# Fitting a minibinder to an ArsR-type helix-turn-helix domain

The surface covered by this binder combined a short loop, a helix bearing exposed tyrosines, and a neighboring patch of charged side chains. It belongs to an HTH arsR-type domain-containing protein from Mycoplasmatota. All structures and binding outcomes described here were computed, and none was measured experimentally.

Target sequence: MNQDKAMMFKALSDENRLTILELLIQGETCGCTLIDKLPISQPTMTYHLNYLANAGLITSCKEGIWKKHHVDKAKIDELIDFLTALKTSEGTCRHD

Starting minibinder, 93 residues: SLINWFIQGANRLPNASLKMKKKLIKEITEISEIFVKEDDGFVPESFSPKKRAQVKAAGRRALVILKELKKNPGDKKLIKQIIEIAKILAAIQ

Here is the predicted structure of the unmutated complex.
Amino acid sequence: MNQDKAMMFKALSDENRLTILELLIQGETCGCTLIDKLPISQPTMTYHLNYLANAGLITSCKEGIWKKHHVDKAKIDELIDFLTALKTSEGTCRHD
Amino acid sequence: SLINWFIQGANRLPNASLKMKKKLIKEITEISEIFVKEDDGFVPESFSPKKRAQVKAAGRRALVILKELKKNPGDKKLIKQIIEIAKILAAIQ
């Protein structure tokens, strides 16, 4: 069952969550600065960050008053490996 | 939780300044869109399929009302209707 991959793809299928991931890779790791970069409210930002964390795509830690977020690149590699396998497998059984 | 944020926002609407009303309407609209769009990622696992359907229906109803409330943020009848939806959400969680 590819349940873990399905969860990750669901998490990636949202424009705000993709933008959050891009910002995190660019170094915007603090939740307090992320909100300034997206046109969404704080409750919605918190929802999306939790979604990404529950899907395993980010890790979060609290450092004093700051909450920091990082992309889990090993999980991204798992998706890349899956997609690569789909691209390189040979499946030609079709009707014309 | 997003349900609690909806309830808090709805209950603050009557006494909020115009600026705050516009902010709350934006927040509640975003939350309602998530209720309608997302599957089960925002509710507790303990919610039955019936409760999950009720949250989705509340979101759809709220979006209809919020579309009109955005045009006139002080409309007391529309604010009352959002508060009634908040009561429904409070009862199911």

In the starting model, the binder's second helix placed Glu27 against target Ser41 and Pro43, Glu30 against target Ile40, Ser41 and Thr44, and Lys37 beside target Asp14. Binder Glu38, in the following loop, paired with target Arg17. Binder Leu2, Ile34, Glu38 and Phe42 gathered around target Tyr47, while binder Trp5 rested on target Pro43.

Each variant was built on and compared with the reference, the best design up to that point. The starting sequence was the first reference.

## The second helix and the loop beyond it

Ile31Trp + Glu38Met left predicted affinity about the same. Methionine gave up the glutamate's salt bridge to target Arg17 and hydrogen bond to Tyr47. Meanwhile, tryptophan brought an idle position into the interface, hydrogen bonding to target Ser41 and Thr44 and lying against Pro43. Gains and losses may have cancelled, and neither substitution was kept.

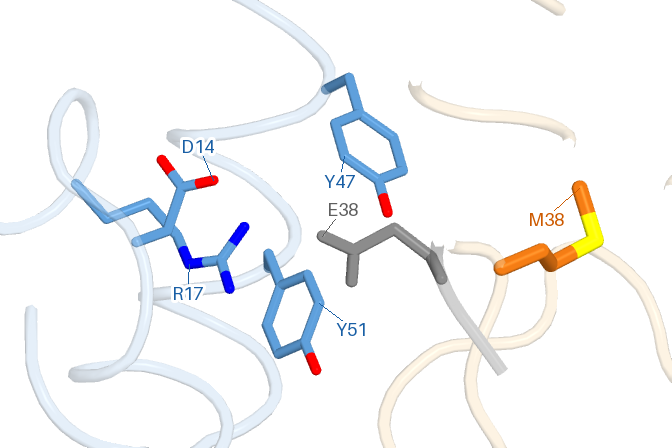
Binder Glu38Met, with the old side chain in gray, the new one in orange, and target Asp14, Arg17, Tyr47 and Tyr51 in blue. Here and below, any dashes link polar atoms that lie close in one sampled model; the text counts only contacts that most of the models share.

Glu30Phe + Glu38Asp was strongly disfavored by the calculation, which could not place the binder reliably. Binder Glu30 had hydrogen bonded to the backbone of target Ser41 and the side chains of Ser41 and Thr44. A phenyl ring cannot make those bonds, a plausible cause, although shortening the acid at binder position 38 may also have mattered.

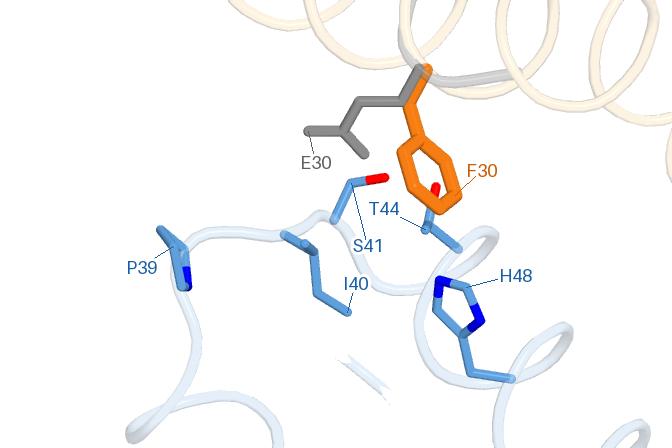
Binder Glu30Phe, overlaid on the reference pose beside target Ile40, Ser41 and Thr44.

With Glu38Leu + Asp39Glu, predicted affinity was lower. Leucine lost the links to target Arg17 and Tyr47. Binder Glu39, unlike the aspartate before it, reached target Arg17 and Tyr51, so the salt bridge survived by moving one position along. The hydrogen bond to target Tyr47 was not replaced, which may have contributed to the decline.

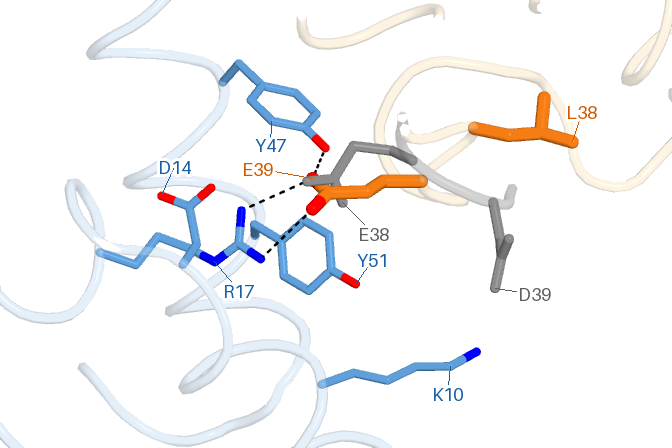
Binder Glu38Leu + Asp39Glu near target Asp14, Arg17, Tyr47 and Tyr51.

Glu30Gln + Ile34Trp made a far poorer predicted binder, with no dependable bound arrangement. Glutamine can still hydrogen bond, but lacks the charge that probably suited target Ser41 and Thr44. Tryptophan may also have been too bulky for the place isoleucine had occupied against target Tyr47.

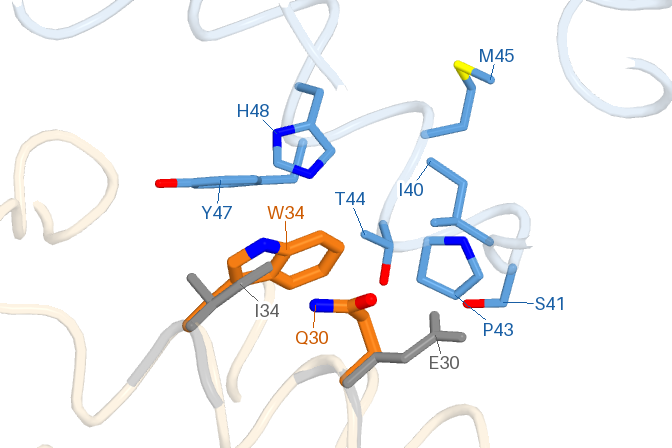
Binder Glu30Gln + Ile34Trp, superimposed on the reference pose with target Ser41, Thr44 and Tyr47.

## Around the target's proline and central tyrosine

Glu27Thr + Phe42Met was predicted to bind more tightly and became the reference. Threonine kept the contacts with target Ser41 and Pro43, while methionine only grazed target Tyr47, where phenylalanine had packed. Nearby, binder Lys26 gained a hydrogen bond to the backbone of target Pro39. Removing the adjacent acid may have freed that lysine, but the effects of the two substitutions could not be separated.

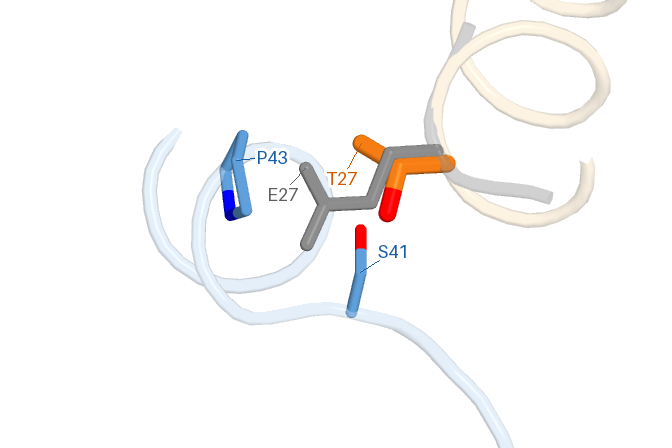
Binder Glu27Thr beside target Ser41 and Pro43.

The calculation disfavored Ile34Leu + Lys37Asn. Leucine still lay against target Tyr47, as isoleucine had, but the short, neutral asparagine lost the lysine's salt bridge to target Asp14. The missing charge pair was the more visible explanation, though a subtler cost from leucine's different branching remained possible.

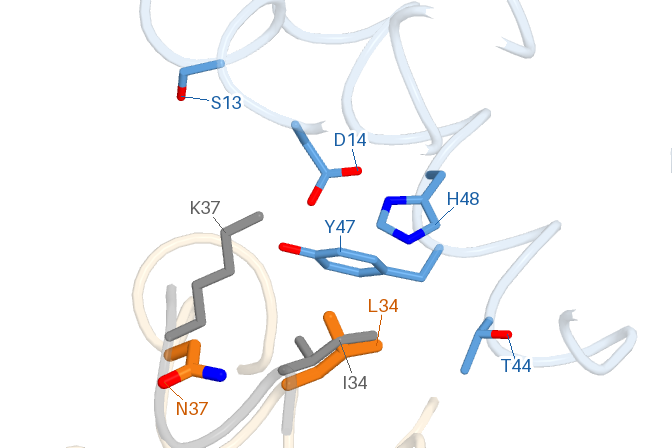
Binder Ile34Leu + Lys37Asn with target Ser13, Asp14, Thr44 and Tyr47.

For Glu30Ala + Ile34Met, predicted affinity was much lower, and the binder's placement became uncertain. Alanine has no polar side chain to offer target Ser41 and Thr44, so the glutamate's hydrogen bonds could not persist. Methionine remained hydrophobic, but its flexibility may have made it a less secure partner for target Tyr47.

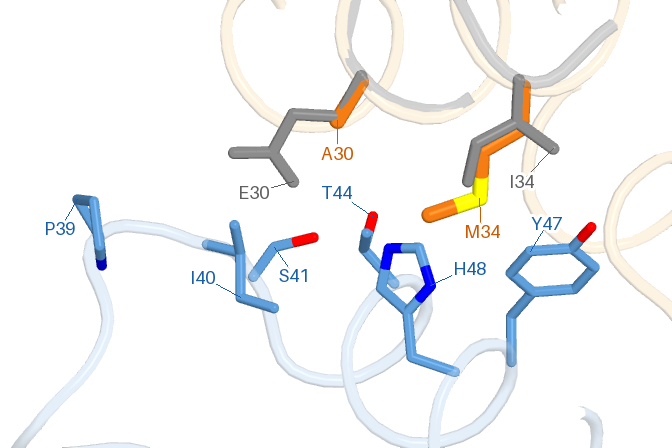
Binder Glu30Ala + Ile34Met, laid over the reference pose near target Ser41, Thr44 and Tyr47.

## The charged patch

Glu38Gly + Asp39Glu gave a better predicted binder, and both substitutions were carried forward. Glycine made no lasting contact, but binder Glu39 took over the salt bridge to target Arg17 and the hydrogen bond to Tyr47, and also leaned on Tyr51. Like its predecessor, this acid sat near the similarly charged target Asp14.

The earlier variant pairing Glu39 with Leu38 had lacked that hydrogen bond. Glycine may have let the loop bend to position the glutamate better, although the two variants also differed at binder positions 27 and 42.

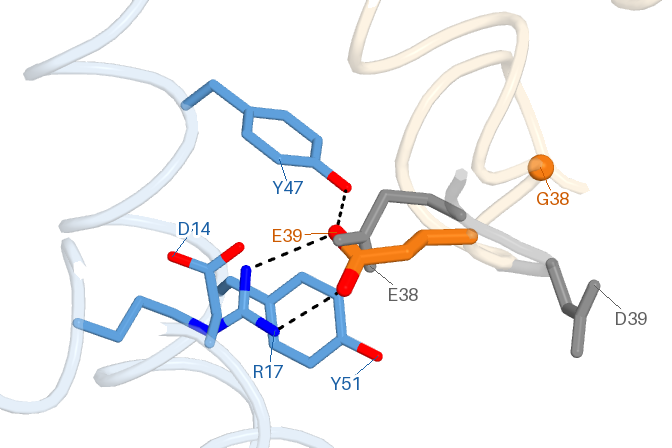
Binder Glu38Gly + Asp39Glu facing target Asp14, Arg17, Tyr47 and Tyr51.

Leu2Trp + Glu39Lys was predicted to bind far more weakly. No trustworthy complex emerged, but lysine put a positive charge where glutamate had paired with target Arg17, probably turning attraction into repulsion. Tryptophan in place of leucine could also have crowded target Tyr47.

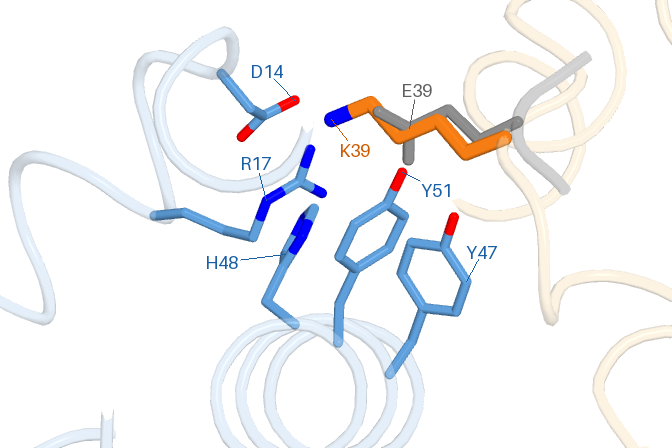
Binder Glu39Lys, overlaid on the reference pose with target Asp14, Arg17, Tyr47 and Tyr51.

Lys37His + Met42Arg sharply lowered predicted affinity and left the binding geometry unresolved. Binder Lys37 had formed a salt bridge with target Asp14 and a hydrogen bond with the backbone of Ser13. Histidine, shorter and mostly neutral, was unlikely to do both. Arginine, meanwhile, added a long, charged side chain near target Tyr47, another possible cost.

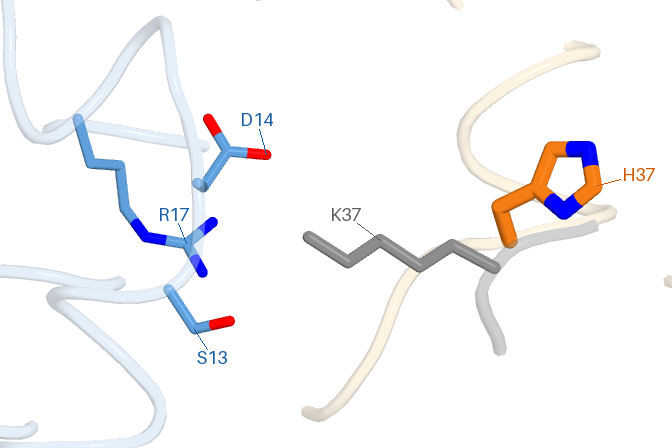
Binder Lys37His next to target Ser13, Asp14 and Arg17.

Glu39Asp + Met42Phe was a poorer predicted binder. Aspartate retained the glutamate's interactions with target Arg17, Tyr47 and Tyr51, and phenylalanine restored fuller contact with Tyr47. The contacts therefore did not explain the result.

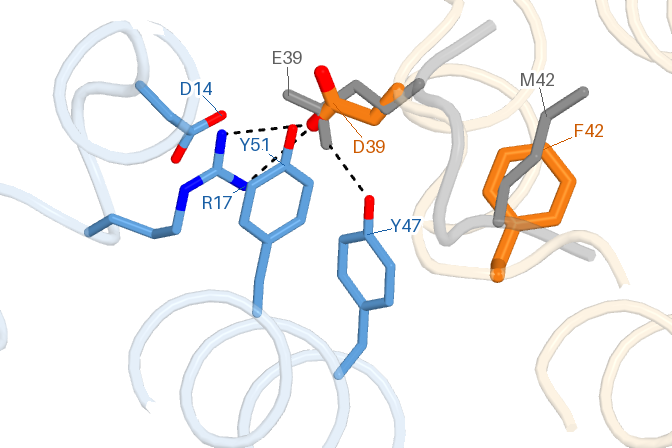
Binder Glu39Asp + Met42Phe among target Asp14, Arg17, Tyr47 and Tyr51.

Thr27Glu + Glu39Asp was disfavored by the calculation. The restored binder Glu27 touched target Ser41 and Pro43 just as threonine had, and aspartate again reached target Arg17 and both tyrosines. With those partners preserved, any penalty may have come from finer details of geometry.

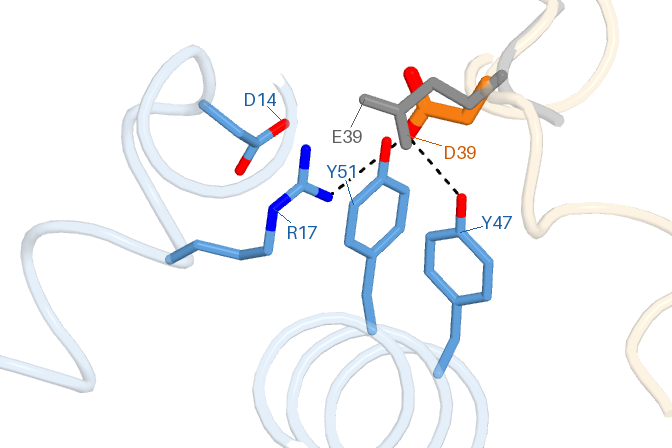
Binder Glu39Asp with target Asp14, Arg17, Tyr47 and Tyr51.

Trp5Phe + Glu39Asp was predicted to bind more weakly as well. The smaller ring still covered target Pro43, and aspartate kept the salt bridge and hydrogen bond. Three declines sharing Glu39Asp suggested that glutamate's extra methylene let it reach the same partners with less strain, although that substitution was never tested alone.

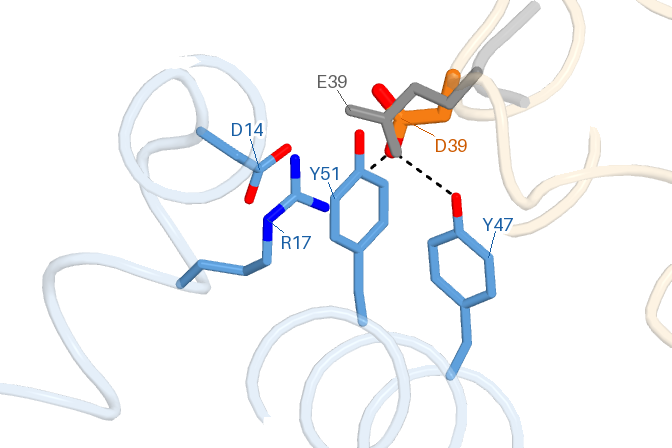
Binder Glu39Asp shown against target Arg17, Tyr47 and Tyr51.

## The rim and center of the interface

Gly41Leu + Met42Ala raised predicted affinity, and this variant became the reference. Glycine had merely brushed target Tyr47, whereas leucine settled against Tyr51 and Asn54, farther along the target helix. Alanine, like methionine, had only marginal contact with target Tyr47. The added packing was a likely source of the gain, though trimming binder position 42 could have helped.

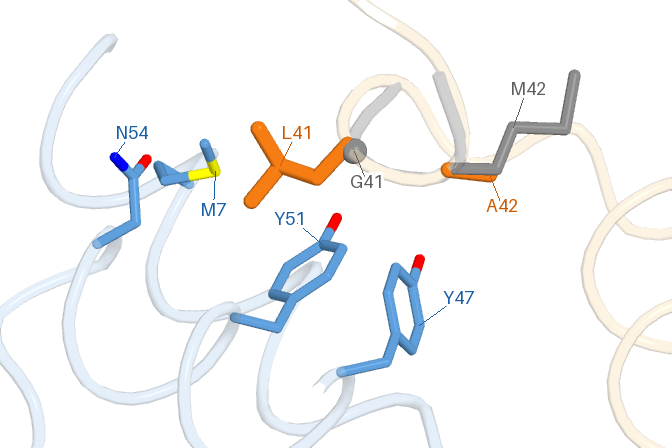
Binder Gly41Leu + Met42Ala alongside target Tyr47, Tyr51 and Asn54.

Ile34His + Glu39Leu was heavily disfavored, and the calculation settled on no reliable complex. Leucine could supply neither the salt bridge to target Arg17 nor the hydrogen bond to Tyr47. Histidine put a polar ring where isoleucine had met that same tyrosine, so either substitution could have been damaging.

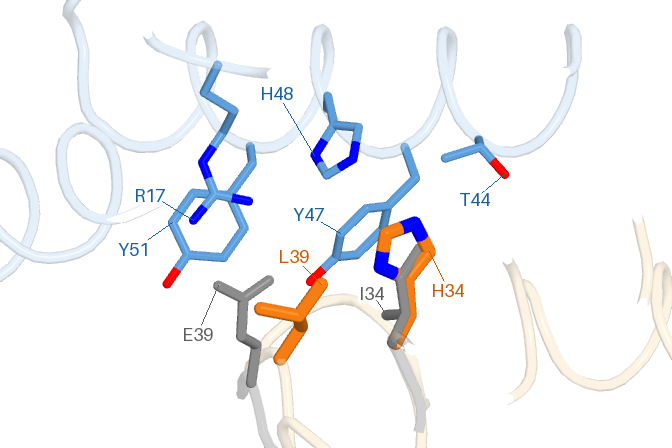
Binder Ile34His + Glu39Leu, superimposed on the reference pose near target Arg17, Tyr47 and Tyr51.

Predicted affinity was far lower for Glu30Leu + Glu39Phe, which had no well-defined position on the target. Both acids became hydrophobic, removing the groups that had engaged target Ser41 and Thr44 on one side and Arg17 and Tyr47 on the other. Nonpolar bulk apparently could not make up for those interactions.

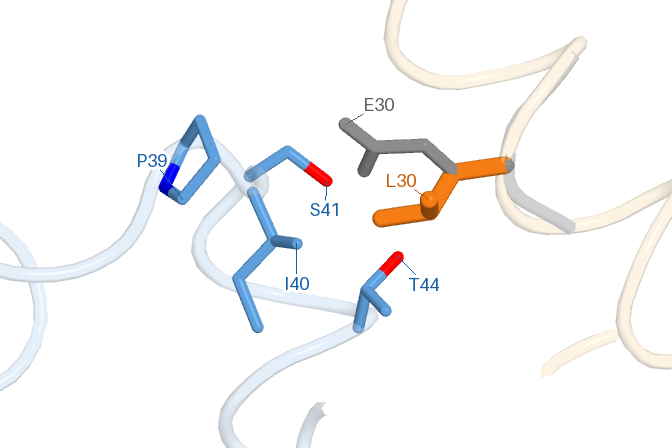
Binder Glu30Leu, laid over the reference pose beside target Ile40, Ser41 and Thr44.

Trp5Ile + Asp40Glu left predicted binding essentially unchanged, and the reference stayed. Isoleucine maintained contact with target Pro43, and the longer acid turned a glancing approach to target Lys10 into a salt bridge. Binder Thr27, however, lost its contact with that proline. The changes may have offset each other, or the new bridge may have added little.

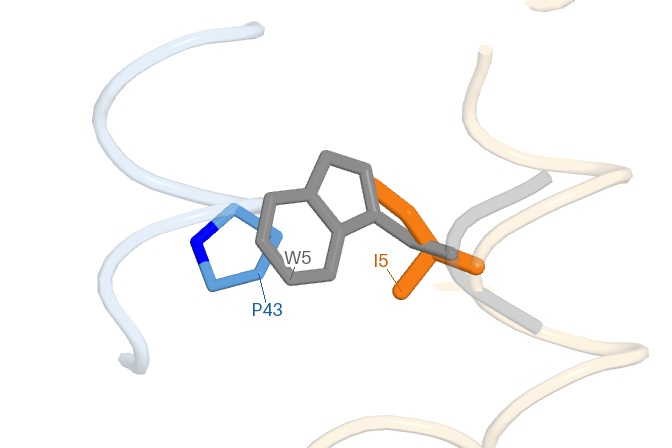
Binder Trp5Ile against target Pro43.

Glu30Met + Ala42Ile produced a much poorer predicted binder that could not be placed with confidence. Methionine approximates glutamate's length but cannot reproduce its hydrogen bonds to target Ser41 and Thr44, suggesting that size alone was insufficient there. The branched isoleucine may also have disturbed the binder's loop.

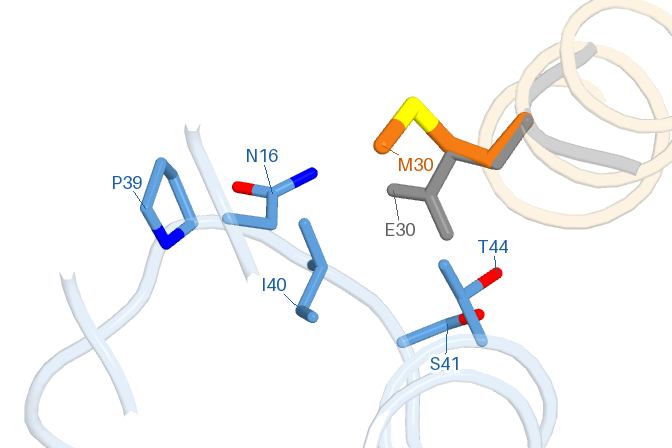
Binder Glu30Met, overlaid on the reference pose with target Pro39, Ile40, Ser41 and Thr44.

## The interface as a whole

The best design was the one reached with Gly41Leu + Met42Ala, and its predicted affinity was far higher than that of the start. Altogether it carried Glu27Thr + Glu38Gly + Asp39Glu + Gly41Leu + Phe42Ala, and its interface was modelled with confidence.

Final sequence: SLINWFIQGANRLPNASLKMKKKLIKTITEISEIFVKGEDLAVPESFSPKKRAQVKAAGRRALVILKELKKNPGDKKLIKQIIEIAKILAAIQ

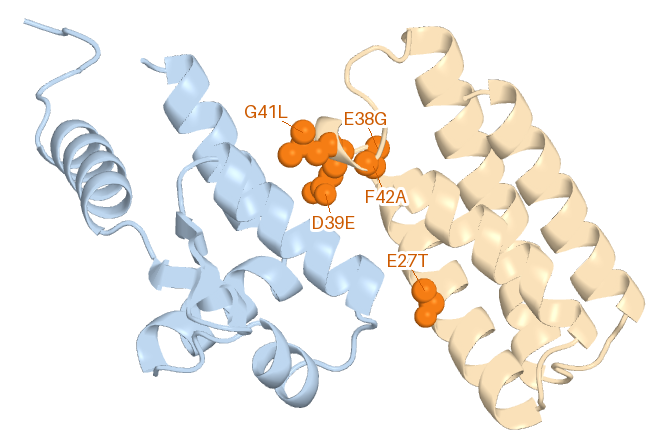
The final complex, with the target in pale blue, the binder in pale orange, and side chains that differ from the start as orange spheres.

The predictions favored a binder with two acidic anchors. One was Glu30, hydrogen bonded to target Ser41 and Thr44. Every variant that replaced it was strongly disfavored, although each also carried a second substitution. The other was an acid reaching target Arg17 and Tyr47, best supplied by Glu39 with glycine just before it. Variants that gave up binder Lys37, the partner of target Asp14, also had lower predicted affinity.

Around these charges, the favored design used hydrophobic packing: binder Leu2 and Ile34 against target Tyr47, binder Leu41 against target Tyr51 and Asn54, and binder Trp5 against target Pro43, where isoleucine also appeared tolerable. Small side chains accompanied the gains at binder positions 27 and 42, and binder Lys26 held the backbone of target Pro39.

The calculations argued against neutralizing binder position 30, shortening the glutamate at 39 or making it hydrophobic or positive, and, less clearly, replacing the isoleucine at 34. New contacts did not always raise predicted affinity, and every improvement left both acidic anchors engaged.